Designing a minibinder for a 2'-5' RNA ligase family protein

How does a small protein hold a surface rich in glutamines, charged side chains and exposed backbone, with only scattered hydrophobic groups? Every polar group it buries gives up water and needs a new partner. That is the problem at this site on a 2'-5' RNA ligase family protein from Actinomycetes.

The target sequence: MSVGASGTLVAATTRVVGVSIPIPEPHGPRLQAKRAEFNDPMAHAIPAHVTLLGPTELSDAEMPLLVEHLTRIGRRSAPFPMVLRGTGTFRPVSDVVFVQVAQGISGCEQLEQQIRVDRWARELAFPYHPHVTVAHDVPGPDLNRAFDELADYRAAFDVEQFWLYEQRSDGCWSALRPFGLGVREG

The starting minibinder, 94 residues long: MVDKDFRVLFMLMGTEVEAIRKDGKHFIEYKGEKYELEYDEEEKDYSAILKDGSKAVLIVEDNPFRKSYTYGFSINNYPGMPFKAFDENGKEVR

Here is the predicted structure of the unmutated complex.
């Protein structure tokens, strides 16, 4: 909320966005289905992904700035291989089970580090650790099932883009647009 | 490119784990025991079976935006979080 020069109260308009690497077919839908099996209500609100920028409030005026920032990052970043393998958990610190990024951790870090600068900088509660959440804030038995059932999970694919998402009023996330990784090293 | 010696400390469920690369060989020290890790060409990581039958996995990747490598670690899929790293000269790096 802000107050204008005339004393009139002017509410700031905010949107909530996030930036993520989507997990491609056929792997993404499989992980999403498993999340539903573990009774996580977010299974239907956001597709399987690796987060690069968590939920972030911004104004309509800031949206073009973010898009320009992300476009530049995409163009200067090379595609990289990713392997998802096995489960992990942040318990007891956080009630979450995830699939680990076993290859491509550095690629994710490089993207995240470039995004989280200047006006987009923020302190993280924990060091950045790329992962794909498959159960969050559900009862312990469901977390245990997630940890055990996906313990041998493996998927391999190339990361060639990341996406901007916006959260709707119902809590579901809509994909807004992709940002292609434009530099091929070789 | 991962070709330099290093030392990194992980915290895993309240226990410190040290991982070391020295002269091309990789080791961990965990609960007073030292284990040499073997490279897995398919998974592109380093692993060992520990005394208790657990599997330890170390992942090391280059990151040109950091002075240290990027590290991943787990024992039986429980992740260790890196909290200190040292370069080939023993100097602490981020």

Structures and binding changes alike come from a model's prediction of each interface, with nothing measured. Each round makes substitutions in the best binder so far, called the reference, and is compared with it.

1. Is D62R/Y78K/M81L an upgrade over the reference? No, it is predicted to be a large downgrade. In the reference, the backbone of D62 hydrogen-bonds to target S106, Y78 rests against target T89 and F147, and M81 meets target H129. The variant cannot be placed reliably, and the blame cannot be divided among its substitutions.

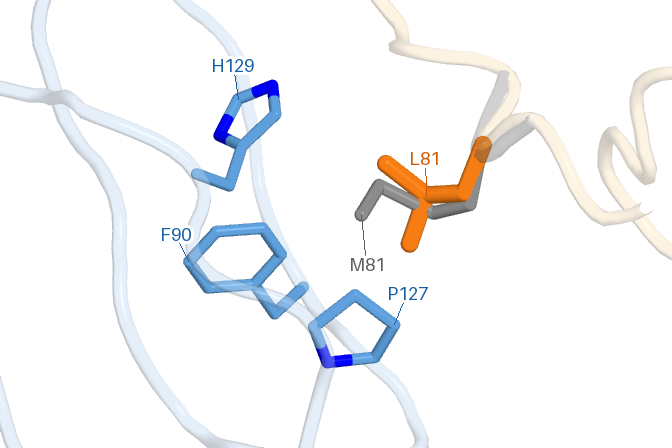
M81L laid onto the earlier pose near target F90, P127 and H129, with the old side chain gray, the new one orange and target residues blue. Here and below, any dashes link polar atoms that lie close in one sampled model; the text goes by what most predictions agree on, which may be fewer bonds.

2. What does P79F does to the interaction with the target? Nothing notable; the modelled interaction holds. Proline in this loop lies against target G88 and T89, whereas phenylalanine reaches target F90, F98, Q100 and H129. Binder M81 loses its own contact with that histidine, so gains and losses may cancel. The reference stays.

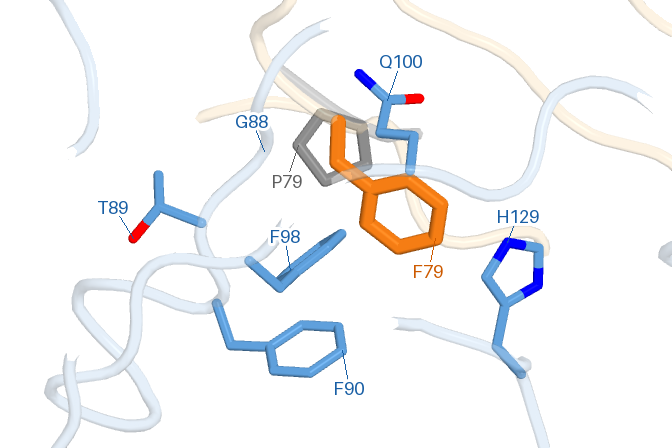
P79F among target G88, T89, F90, F98, Q100 and H129.

3. Does E43Q/D62S/M81I gain or lose affinity? It loses a great deal of predicted affinity. Loop residue E43 forms salt bridges with target R85 and R154, while neutral glutamine only touches and hydrogen-bonds to the first. S62 keeps the backbone bond to target S106, and I81 adds contacts with target F90 and P127. The lost charge is a plausible cause, though it is not tested alone.

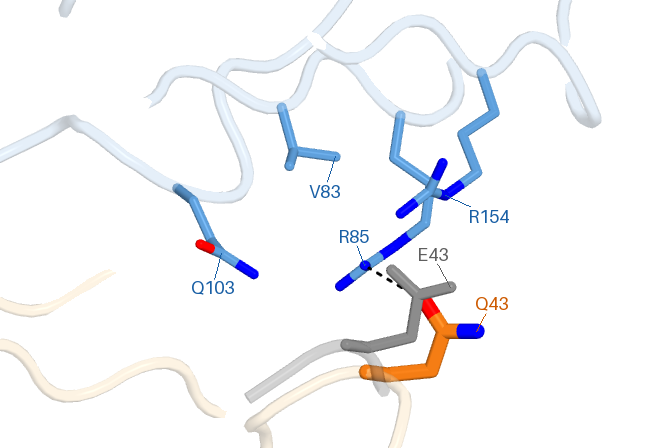
E43Q beside target R85, Q103 and R154.

4. Does V57S/P64L/R66A weaken or strengthen the binder's grip? It weakens the computed grip sharply, leaving no trustworthy pose. Beforehand, V57 only grazes target R85, P64 sits against target Q110, and R66 pairs with target E109. Removing that charge or the loop's rigid proline could each be costly.

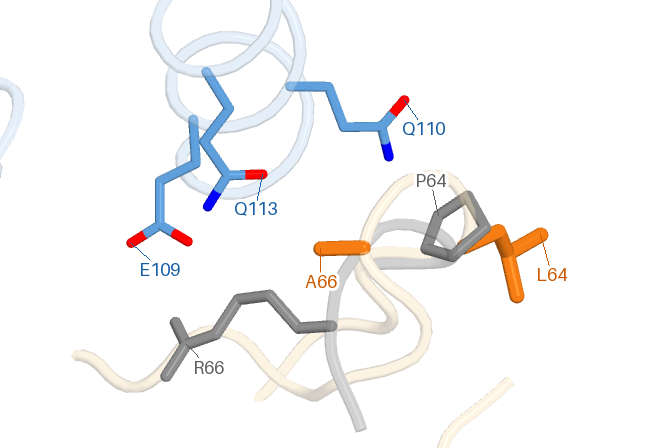
P64L and R66A near target E109, Q110 and Q113.

5. Is E61L/P79S/M81H a step up for binding? No, the prediction is a long step down. E61, on a binder strand, hydrogen-bonds to the backbone of target G104, I105 and S106, which a leucine side chain cannot do. P79 and M81 also touch the target, however, and with the new pose uncertain, no single cause can be assigned.

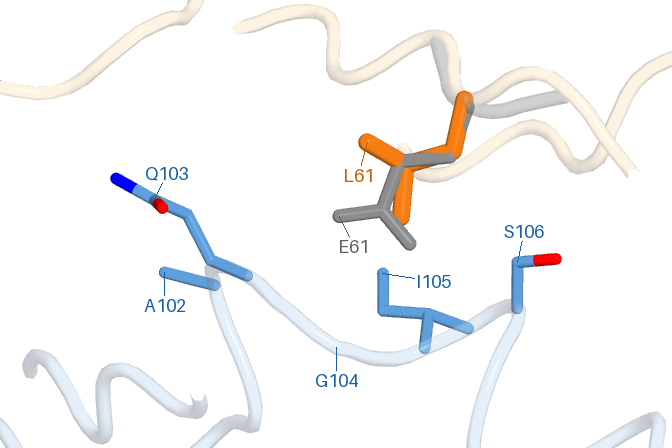
E61L laid onto the earlier pose beside target G104, I105 and S106.

6. What happens to the interaction with F65N/S74L/M81V? It loosens greatly in the model, and no dependable complex emerges. In the reference, F65 leans on target Q110 and Q114, S74 brushes target Q100, and M81 touches target H129. Asparagine and valine may cover less surface than the residues they replace, but their separate effects are unknown.

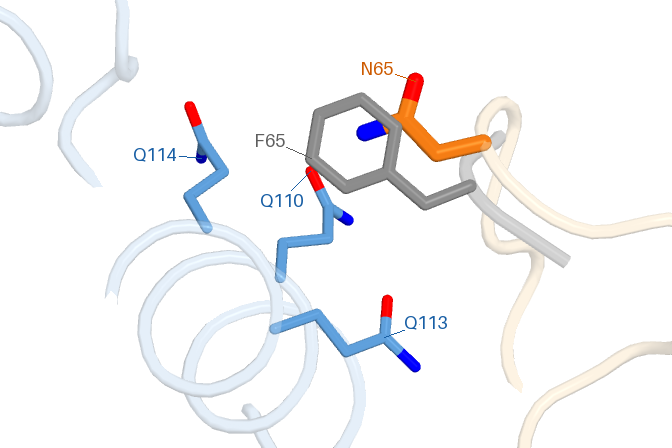
F65N laid onto the earlier pose near target Q110, Q113 and Q114.

7. Is affinity gained or lost with E43S/D62P/N77K? Much of the predicted affinity is lost, and the pose is unresolved. Serine cannot keep the salt bridges of E43, and proline may distort the strand that bonds to target S106. Lysine may fit poorly where N77 nestles against target T87 and F147 and bonds to the backbone of target A151.

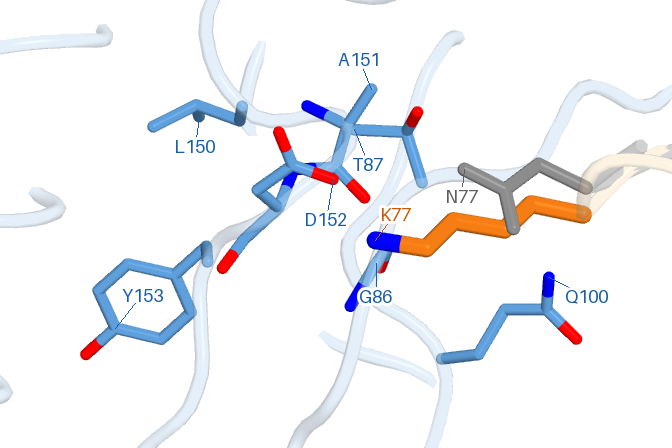
N77K laid onto the earlier pose near target T87, Q100, A151 and D152.

8. Is the grip weaker or stronger with E61Q? Far weaker, by prediction, with no reliable pose. Glutamine is about the size of glutamate but lacks its charge. E61 meets the backbone of target G104, I105 and S106 at the start of a helix, where free NH groups suit a carboxylate. This reference seems to depend on that arrangement.

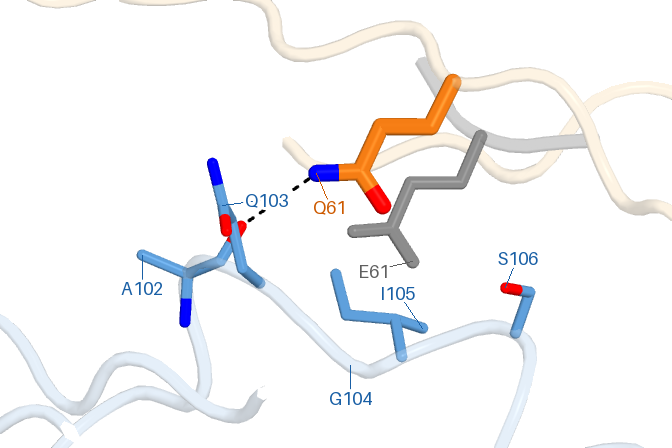
E61Q beside target Q103, G104, I105 and S106.

9. Does T70P upgrade the reference? No, it is a steep downgrade in computed binding. T70 lies on a strand against target I105 and S106 and hydrogen-bonds to target E109. The variant has no credible placement, but proline lacks both the hydroxyl and a backbone NH, so it probably removes that bond and disturbs the strand.

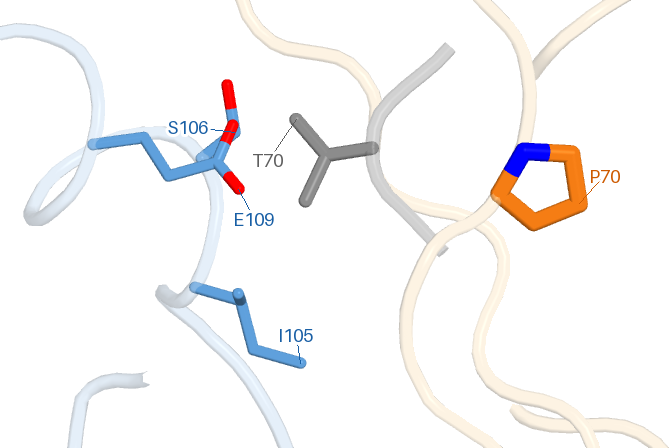
T70P laid onto the earlier pose near target I105, S106 and E109.

10. What does T70S/S74F/Y78R do to the interaction? It tightens the predicted interaction. S70 keeps the hydrogen bond to target E109, and F74 settles against target Q100, which serine hardly reaches. R78 retains tyrosine's contact with target F147, adding hydrogen bonds to that residue's backbone and to target T87, plus a salt bridge with target D148. Together these gains apparently outweigh contacts lost by binder E43 and K44. This variant becomes the reference.

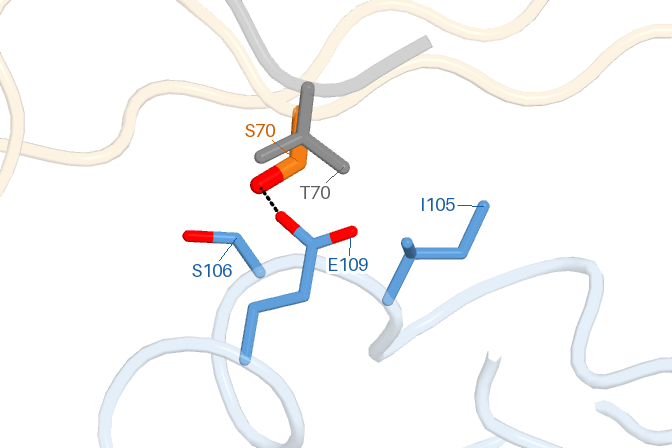
T70S beside target I105, S106 and E109.

11. Does D62Q/P79H/R94L gain or lose affinity? Neither; predicted affinity is conserved. Q62 keeps the backbone bond to target S106, and L94 makes closer contact with target P127. H79 gives up proline's contacts with target G88 and F98 but bonds to the backbone of target R85 and T87. Neighbouring binder R78 loses its hydrogen bonds, perhaps offsetting the gains. Nothing is carried forward.

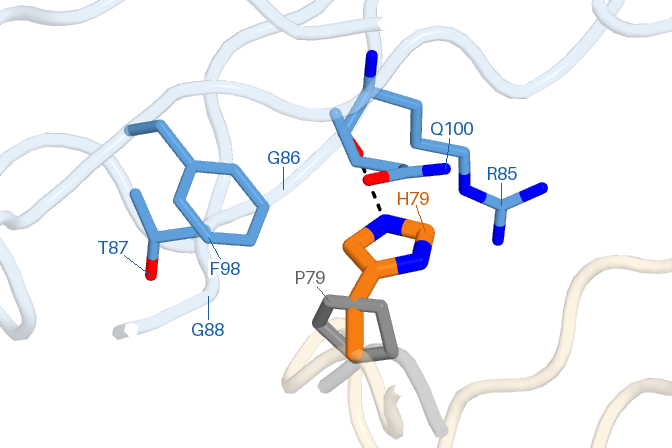
P79H among target R85, G86, T87, G88, F98 and Q100.

12. Would N63T/R66N/R78Y weaken or strengthen the grip? It weakens the modelled grip severely. T63 finds target S106, but N66 trades a salt bridge with target E109 for a hydrogen bond to target Q113. Y78 still touches target F147, without arginine's hydrogen bonds or its pairing with target D148. The loss of both charge pairs is a likely explanation.

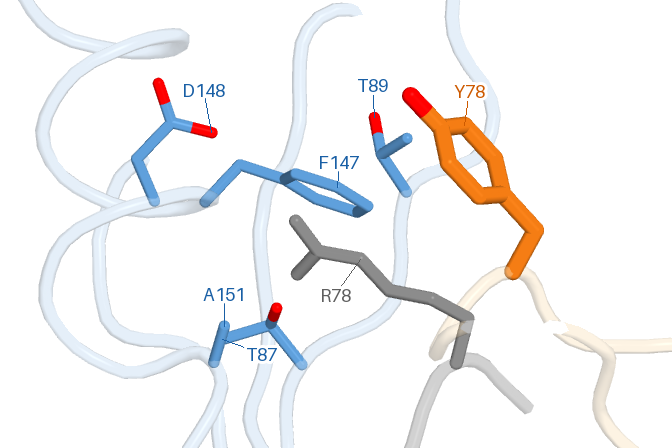
R78Y near target T87, F147 and D148.

13. Is V57S an upgrade over the reference? Yes, it is a predicted upgrade. Valine on this strand has no lasting target contact, while serine hydrogen-bonds to target R85. Binder D45 and the backbone of N76 also engage that arginine, and binder N77 gains a bond to target D152. A small hydroxyl plausibly lets this polar network assemble. The same substitution appears in round 4, on another reference, so a group's failure need not condemn each member. V57S joins the reference.

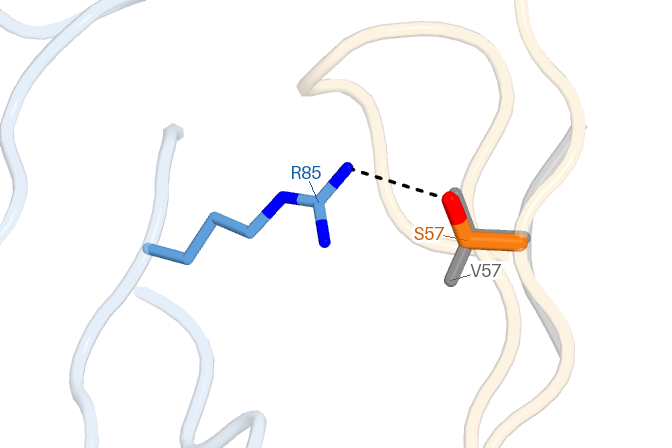
V57S beside target R85.

14. How does I59A/F65Y/N77D affect the interaction? It loosens the computed interaction. A59 scarcely reaches target I105, where isoleucine rests, while Y65 keeps phenylalanine's contacts. D77 forms a salt bridge with target R85 but gives up asparagine's bonds to target T87 and D152, and binder S57 and N76 release the arginine. A new charge pair may not repay a disrupted network and thinner packing. The reference stays.

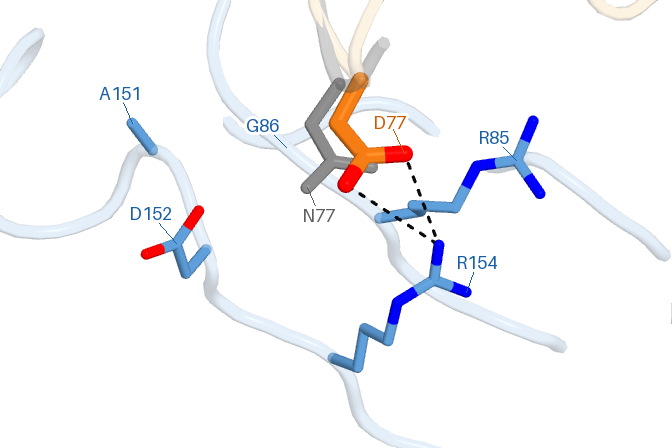
N77D near target R85, D152 and R154.

15. Does affinity rise or fall with D45E/I59T/E61N? Neither; expected affinity is about the same. E45 preserves the salt bridge with target R85, while T59 and N61 only skim the target, and binder P64 gains contact with target Q110. The bonds from E61 to the target backbone vanish without the penalty of round 8, which the contacts do not explain. Perhaps this reference has enough support elsewhere. The substitutions are not kept.

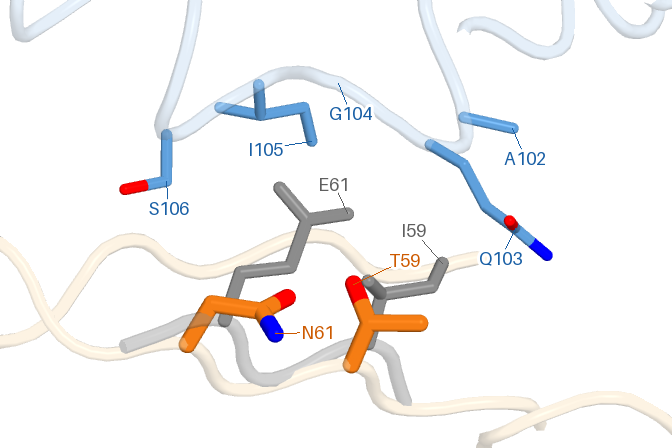
E61N and I59T near target A102, G104, I105 and S106.

The best design is the reference from round 13, carrying V57S/T70S/S74F/Y78R, and it is predicted to bind far better than the start, with a confidently modelled interface.

Its sequence: MVDKDFRVLFMLMGTEVEAIRKDGKHFIEYKGEKYELEYDEEEKDYSAILKDGSKASLIVEDNPFRKSYSYGFFINNRPGMPFKAFDENGKEVR

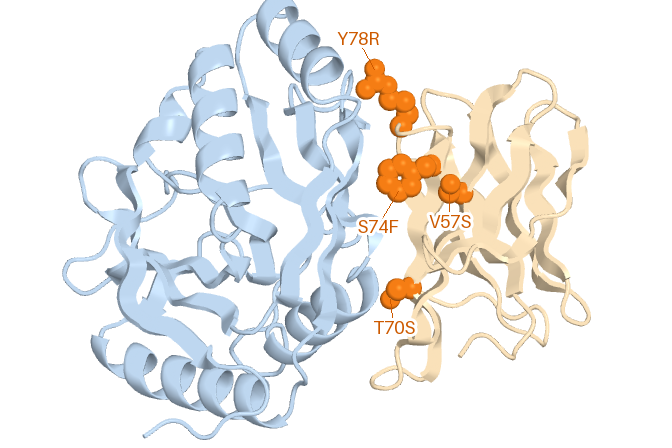
The whole final complex, with the target pale blue, the binder pale orange and side chains that differ from the start as orange spheres.

What, then, does this target want? The predictions favor polar partners around target R85: serine at binder position 57, the one improvement isolated, supported by an acid at 45 and asparagine at 77. They also favor a combination of binder R78 against target F147 and D148, an aromatic ring at 74 over target Q100, and a small hydroxyl at 70 for target E109.

Binder E43 pairs with target R154, while hydrophobic side chains at binder 59, 65 and 81 cover target I105, the helical glutamines and H129, respectively. Glutamate at binder 61 suits the start of the target helix, although its importance seems to depend on the rest of the design. Binder 79 tolerates larger rings. The predictions argue against proline at binder 70 and, less directly, against combinations that strip charge from binder 43, 66 or 78 or break the hydrogen bonds around target R85.